A tyrosine on a loop, with a leucine beside it and charged side chains nearby, is the landmark of the site we are going to look at. It belongs to our target, a B30.2/SPRY domain-containing protein from Adineta steineri.

Here is the target's sequence: MKIELNNDRFDQILGNGEYFENNLLVESPNEMRSIISGKNLYFNGKHSLQFQIEAVFMTGYSLDMFFGLMKSKEIIKLYVDQMHSVHGFWSSGYLVQNGKKSGHCGERRWIQGDSITMIIDCQLRSIHLENKRNHRSQDIPINTRLCPLPWKFMIIIKGCRLRLINNSS

And here is the starting design, a helical minibinder of 68 residues: MLSRREEEEYMSRVFEKVRKIFRRLLGGRKNRPYIDNLVDEILDEAFSKIESMNEDEVEKYIRKWLKR

Here is the predicted structure of the unmutated complex.
């Protein structure tokens, strides 16, 4: 199965983050979190999204980030418990399925400069997250009853600048 | 339907309700970023329960949560 090149962008945002560079760059400047969803709808196939943590602004804080997906019709909210279709990975190592903590894979400890790859597999109904620097990776299955296709990516950030790498051919 | 400002004010009130109790229970020994992370963590788990609780109910919930 062929992984499709990413042409996605940041789309909806809740919180006080701001978009730059035609919605390929987001800054969330302080301890208030920003909740962000992507533009593309994923119906089928396997898709690779690459994120770059360009800057971390909060010293003395643990980096609090989430990478995941949700059903396309989910309305973004500030807290995961409010979004019942959400599946994904916290920087703390907690896993989320159906908007609930579902396990722990050890603290990920993402840092400035890290490149995070998220693979959305609509056929196998799974999501994979991998950090290029330390090779840590994890898969979780998607409950398509509560998170039906099509999907959008979603992320939660605070105190950082995050770039979505666009691999336009 | 709440305006963006009204929603932000509501969410701030819920956040502050929880933060006040964490600060009281932990005796001020923990710094602000540590407390704020705990508030976000408990709200990620139980926002729907906590938003409707009074202060006494929130304190009881937080005490139980801290012991796990």
């Amino acid at each position: 199965m062929k992984i499709e090149l990413n042409n996605d962008r940041f789309d909806q945002i809740l919180g006080n983050g701001e978009y730059f560079e035609n919605n390929l760059l987001v800054e969330s400047p302080n301890e208030m979190r920003s909740i962000i969803s992507g533009k593309n709808l994923y119906f089928n196939g396997k898709h690779s999204l690459q994120f770059q943590i360009e800057a971390v602004f909060m010293t003395g804080y643990s980096l609090d980030m989430f990478f995941g997906l949700m059903k396309s019709k989910e309305i973004i909210k500030l807290y995961v418990d409010q979004m019942h279709s959400v599946h994904g990975f916290w920087s703390s190592g907690y896993l989320v399925q159906n908007g609930k903590k579902s396990g722990h894979c050890g603290e990920r400890r993402w840092i400035q400069g890290d490149s995070i790859t998220m693979i959305i597999d609509c056929q196998l109904r799974s999501i994979h997250l991998e950090n290029k620097r330390n090779h840590r990776s994890q898969d979780i299955p998607i409950n398509t009853r509560l998170c039906p296709l099509p999907w959008k990516f979603m992320i939660i950030i605070k105190g950082c600048r995050l770039r979505l790498i666009n691999n336009s051919s | 339907m709440l305006s963006r400002r009204e929603e932000e004010e509501y969410m701030s009130r819920v956040f502050e309700k929880v933060r006040k109790i964490f600060r009281r229970l932990l005796g001020g020994r923990k710094n602000r970023p540590y407390i704020d992370n705990l508030v976000d963590e408990i709200l990620d788990e139980a926002f729907s329960k906590i938003e409707s609780m009074n202060e006494d109910e929130v304190e009881k919930y937080i005490r139980k949560w801290l012991k796990r």

Every structure and outcome that follows was predicted by computation, and none was measured in an assay.

In the starting model, that tyrosine, Tyr79, met all three binder helices: Met11 from the first, Asp40 and Leu43 from the second, and Phe47 from the third. Around it, the binder's Asp40, Asp44 and Glu45 formed salt bridges with the target's Lys158, Arg33 and Lys101, respectively. A script chose the mutations, making each on the best design so far.

## Trial 1: Asn31→Thr

We begin with Asn31→Thr, which left predicted affinity about where it was. This position lay in a binder loop, and neither polar side chain made lasting contact with the target, so there was apparently little to gain or lose. Asn31 stayed.

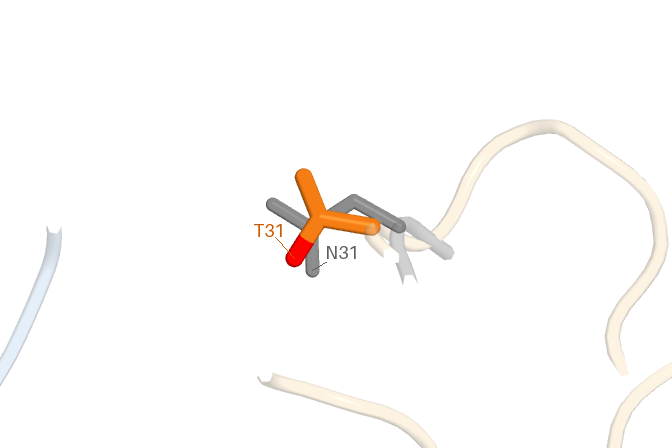
Asn31→Thr, with the old side chain gray and the new one orange; target residues, blue in the close-ups, are too distant to appear here. In every panel, a dashed line is a polar contact in that particular model; the text goes by what most predictions agree on, which may be fewer bonds.

## Trial 2: Glu41→Asn

Glu41→Asn, in the second helix, gave an equally good predicted binder and was not kept. The glutamate had only grazed the target's Tyr94 and Lys101, and the shorter, neutral asparagine only grazed its Asp64. Trading such marginal contacts seemed to matter little.

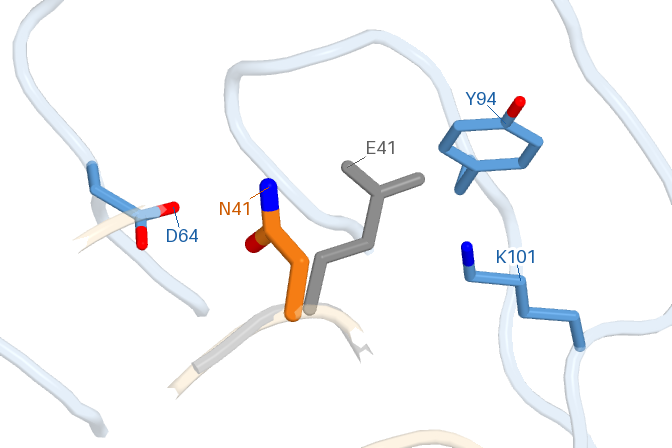
Glu41→Asn with the target's Asp64, Tyr94 and Lys101.

## Trial 3: Leu43→Ile

With Leu43→Ile, predicted affinity decreased sharply. Leucine had rested against the target's Tyr79, whereas the variant could not be placed on the target with confidence. Notice that these side chains have the same atoms, differently arranged. Isoleucine branches closer to the backbone, which may have suited both the helix and the tyrosine ring less well. Leucine remained.

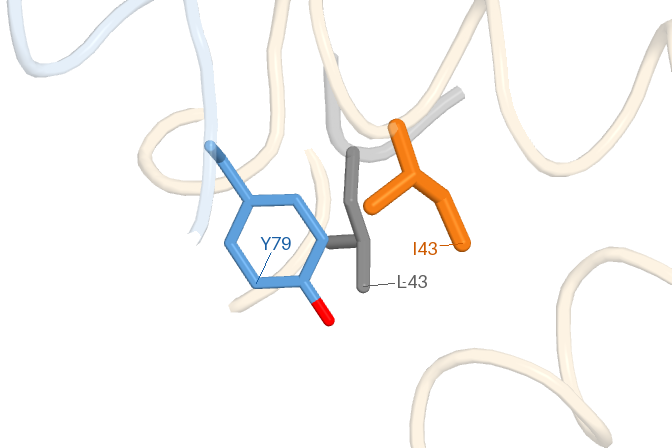
Leu43→Ile beside the target's Tyr79.

## Trial 4: Asp44→Val

Asp44→Val was predicted to destabilize the complex severely, and was dropped. From the second helix, the aspartate had formed a salt bridge with the target's Arg33, hydrogen-bonded to the backbone of Val80 and Asp81, and leaned on Trp90. With valine, no reliable arrangement emerged. Its side chain offers neither charge nor hydrogen bonds, so it probably could not sustain this polar network.

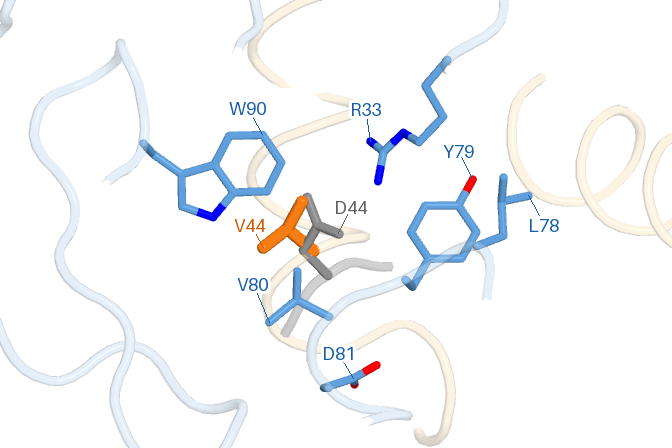
Asp44→Val among the target's Arg33, Leu78, Tyr79, Val80, Asp81 and Trp90.

## Trial 5: Phe47→Glu

In the third helix, Phe47→Glu produced a far poorer predicted binder. Phenylalanine had lain against the target's Tyr79 and Gln82, with a backbone hydrogen bond to Asp81. The variant's placement was uncertain, but losing the ring and bringing a negative charge near Asp81 were both plausible causes. Phe47 was retained.

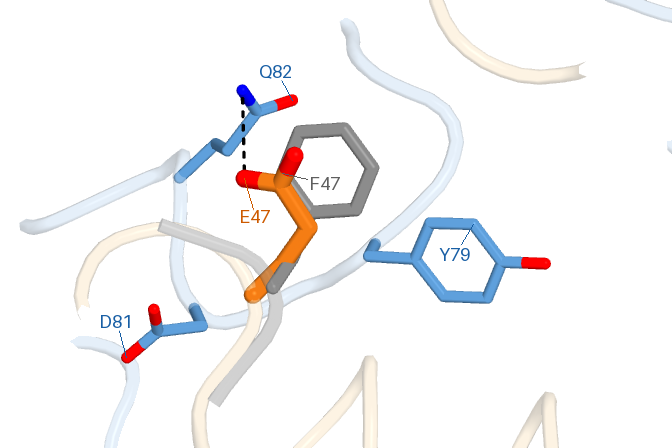
Phe47→Glu with the target's Tyr79, Asp81 and Gln82.

## Trial 6: Phe15→His

The design carrying Phe15→His was expected to be a weaker binder, and was set aside. This first-helix phenylalanine had only brushed the target's Tyr79, while histidine made a hydrogen bond to it. Why would that not help? Perhaps the bond failed to repay the cost of taking a more polar ring out of water.

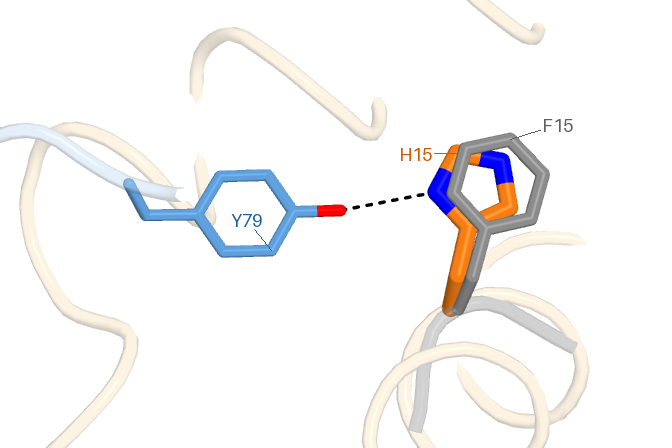
Phe15→His near the target's Tyr79.

## Trial 7: Glu45→Asp

Glu45→Asp increased predicted affinity, and the variant became the best design so far. Both acids, in the second helix, lay against the target's Lys101 and formed a salt bridge with it, so the contacts did not explain the gain. One possibility is that the shorter aspartate gave up less freedom in making the same pairing.

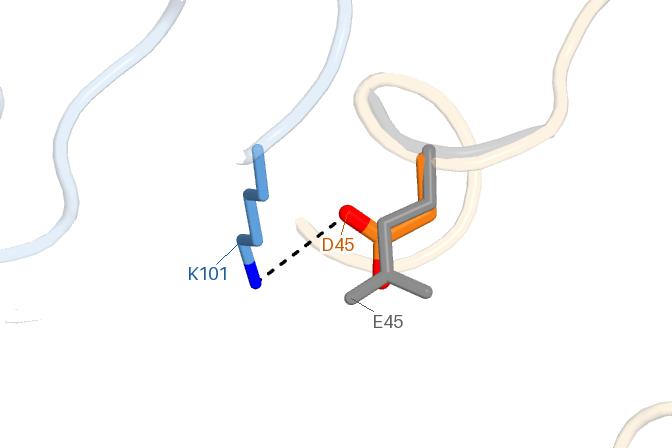
Glu45→Asp next to the target's Lys101.

## Trial 8: Pro33→Trp

Pro33→Trp made no appreciable difference to predicted affinity. Early in the second helix, proline had touched the target's Tyr61; tryptophan also reached Asn30, Glu31, Met58 and Lys158. A broader footprint thus brought no advantage, for reasons the contacts left unclear, and proline stayed.

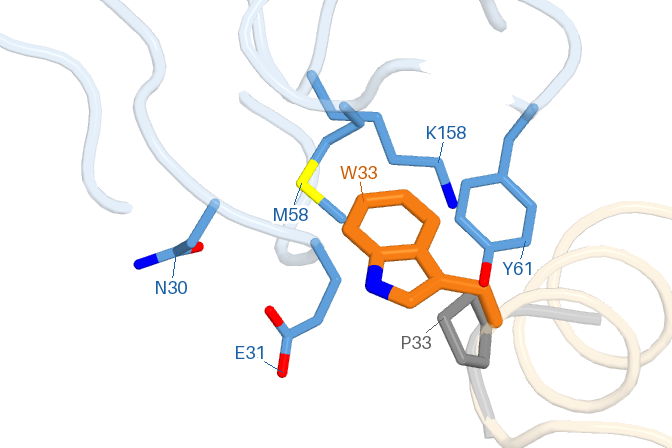
Pro33→Trp with the target's Asn30, Glu31, Met58, Tyr61 and Lys158.

## Trial 9: Asp36→Val

Asp36→Val was predicted to stabilize the complex, and was carried forward with Asp45. This second-helix aspartate had no steady partner, and in the starting model it had sat near the target's like-charged Glu31. Valine settled against both Glu31 and Met32, suggesting that this patch preferred a nonpolar neighbor. Elsewhere, the binder's Phe15 gained contact with the target's Met32, and its Pro33 with Met58, although Asp45 lost its close packing with the target's Lys101.

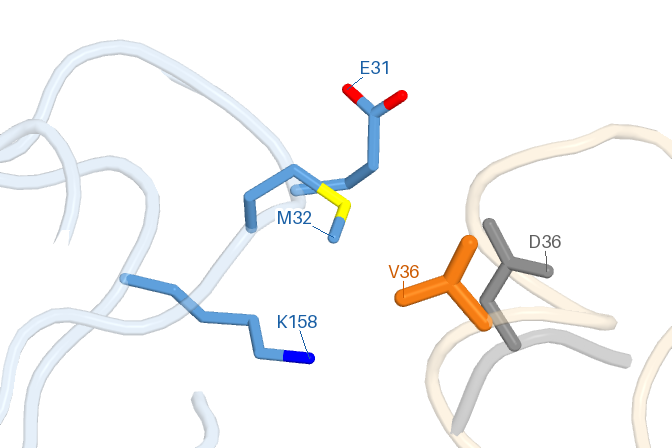
Asp36→Val with the target's Glu31, Met32 and Lys158.

## Trial 10: Glu41→His

Predicted affinity decreased with Glu41→His, so glutamate stayed. By now Glu41 formed a salt bridge with the target's Lys101. Histidine gave that up and merely skimmed Asp64, while the binder's Phe15 lost contact with the target's Met32. Recall that asparagine had been harmless here, on a design without that bridge. The value of the charge may have depended on its having a partner.

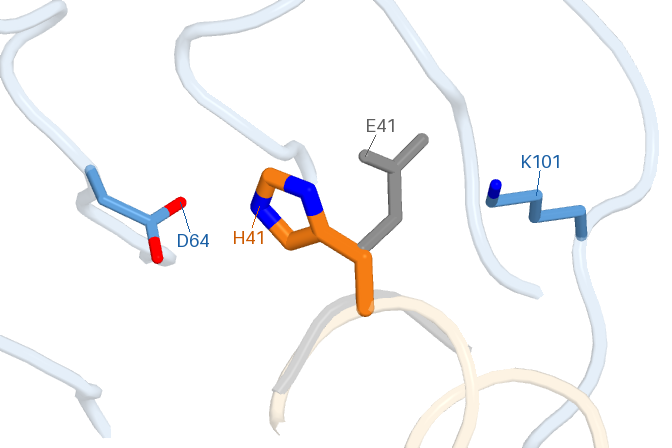
Glu41→His with the target's Asp64 and Lys101.

## Trial 11: Phe47→Met

Phe47→Met made a poorer predicted binder and was discarded. Methionine preserved the contacts with the target's Tyr79, Gln82 and Asp81. The binder's Glu8 picked up the target's Leu14, but its Asp44 no longer nestled against Val80. A flexible nonpolar chain seemed a better substitute than glutamate had been, yet still no match for a rigid ring.

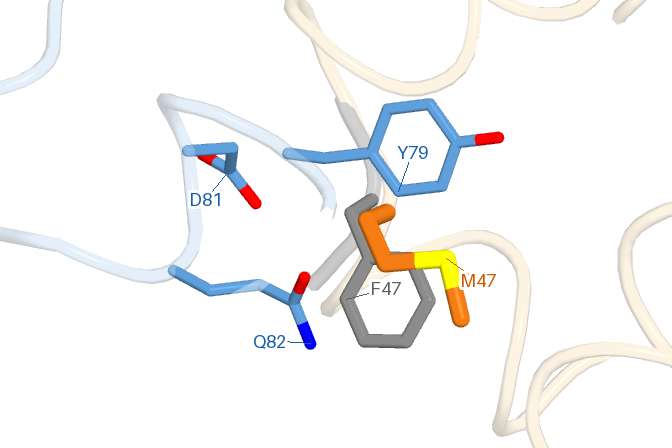
Phe47→Met beside the target's Tyr79, Asp81 and Gln82.

## Trial 12: Ser12→Leu

With Ser12→Leu, the design was expected to be a stronger binder, and the mutation joined Val36 and Asp45. Serine, in the first helix, had made no consistent contact. Leucine reached the target's Leu78, plausibly shielding nonpolar surface on both sides. Its neighbors adjusted too: Glu8 met the target's Leu14, and Met11 exchanged contact with the target's Tyr79 for Lys77.

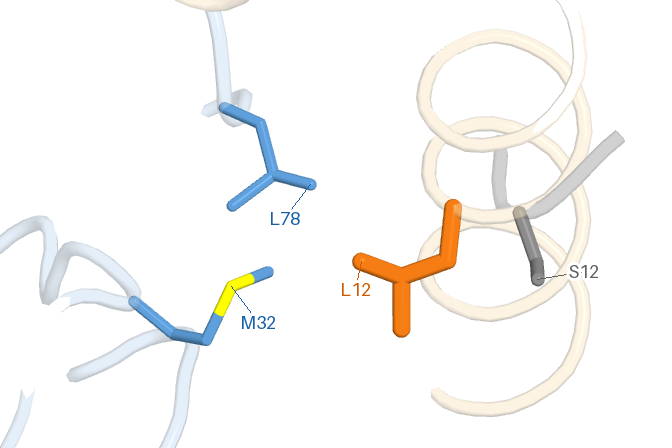
Ser12→Leu with the target's Met32 and Leu78.

## Trial 13: Tyr34→Gln

Tyr34→Gln was predicted to leave the complex about as stable as before. The tyrosine, in the second helix, had no regular partner on the target. Glutamine touched the target's Tyr61, but the binder's adjacent Pro33 lost contact with the target's Glu31. Those changes may have cancelled out, and Tyr34 was kept.

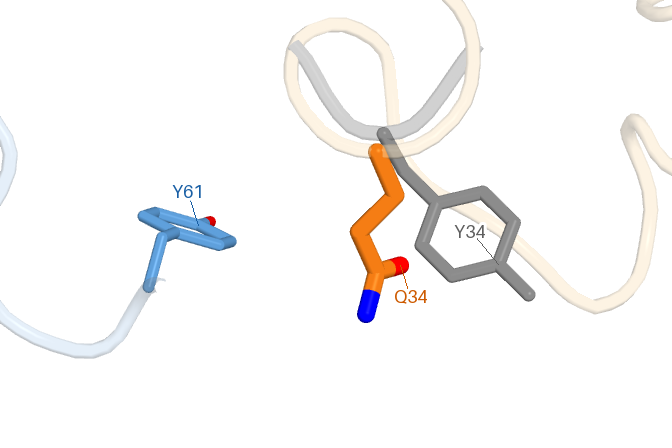
Tyr34→Gln near the target's Tyr61.

## Trial 14: Ile50→Leu

After Ile50→Leu, predicted affinity was essentially unchanged, and the mutation was not adopted. Neither residue engaged the target from this spot in the third helix. Compare position 43: exchanging these two isomers was costly there, against the target's Tyr79, but tolerated here, off the interface.

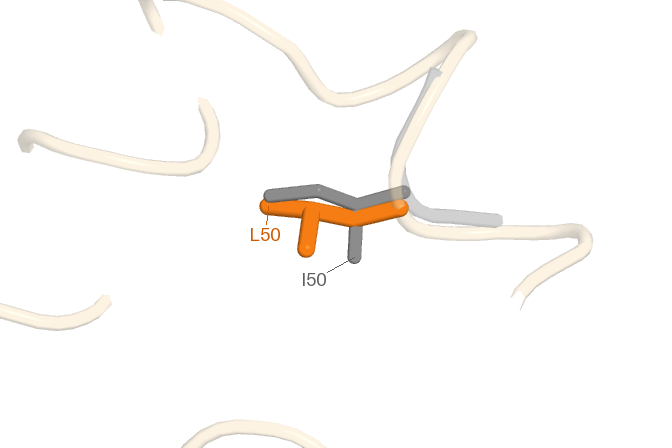
Ile50→Leu, with no target residue near enough to be drawn.

## Trial 15: Leu43→Glu

The Leu43→Glu variant was expected to be a much weaker binder and went no further. Leucine had still been lying against the target's Tyr79, and with glutamate the model found no trustworthy placement. A charge is a poor replacement for a nonpolar contact, but since isoleucine also fared badly, this position probably depended on leucine's particular shape as well.

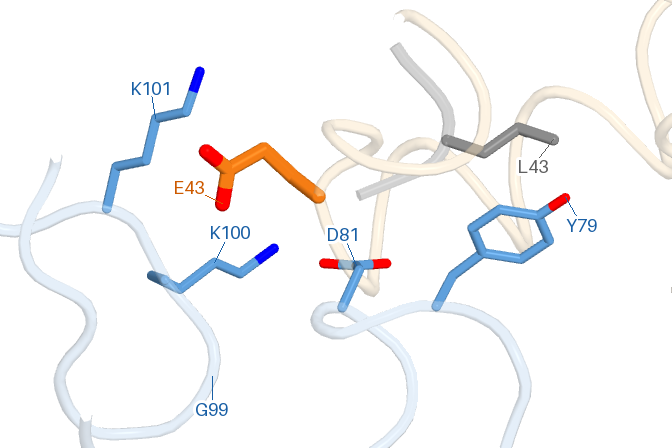
Leu43→Glu, overlaid on the earlier design's pose, with the target's Tyr79, Asp81, Gly99, Lys100 and Lys101.

## Trial 16: Phe15→Trp

Phe15→Trp brought a large decrease in predicted affinity, so phenylalanine remained. Tryptophan still touched the target's Met32, but the binder's Met11 and Leu12 lost their contacts with the target's Lys77 and Leu78, respectively. The bulkier ring may have pushed the first helix away from that loop. Together with histidine, it suggested a position sensitive to both size and polarity.

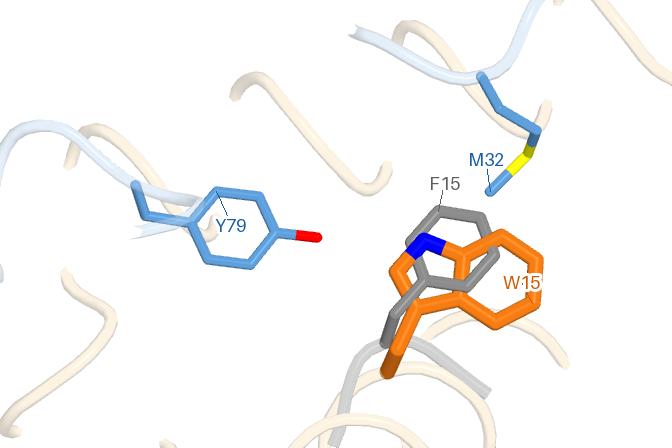
Phe15→Trp with the target's Met32 and Tyr79.

## What the predictions favored

The best design overall carried Ser12→Leu + Asp36→Val + Glu45→Asp. It was a far better predicted binder than the starting design, and its interface was modelled with confidence.

Here is its sequence: MLSRREEEEYMLRVFEKVRKIFRRLLGGRKNRPYIVNLVDEILDDAFSKIESMNEDEVEKYIRKWLKR

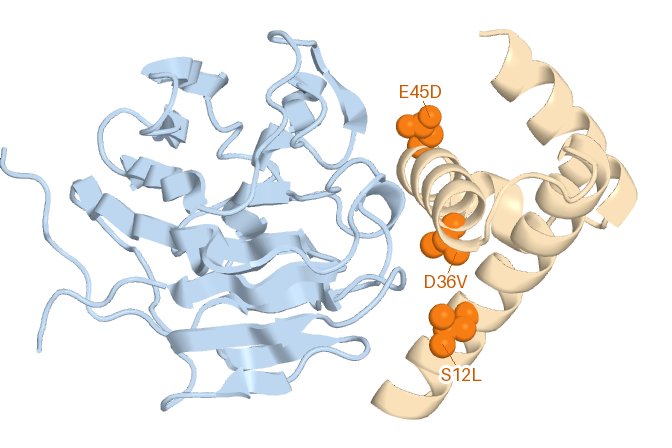
The whole final complex, with the target pale blue, the binder pale orange and the side chains that differ from the start as orange spheres.

So what did this target want from a binder? Around its Tyr79, the predictions favored leucine at binder position 43 and phenylalanine at 47, with aspartate at 44 to engage the target's Arg33 and nearby backbone. The binder's Asn37, Asp40 and Ser48 added polar contacts, though no trial tested them. Facing the target's Lys101, the predictions favored acids: aspartate at 45, and glutamate at 41 once its salt bridge had formed.

Farther out, they favored nonpolar side chains of moderate size: leucine at 12 against the target's Leu78, and valine at 36 and phenylalanine at 15 against its Met32. They argued against charge at 43 or 47, isoleucine at 43, methionine at 47, a nonpolar replacement for Asp44, and a larger or more polar ring at 15. Single substitutions at 31, 33, 34 and 50 made little difference. The lesson to take home is that extra contacts alone did not ensure higher predicted affinity; the gains came from suiting the side chain to its neighbors while leaving the core residues in place.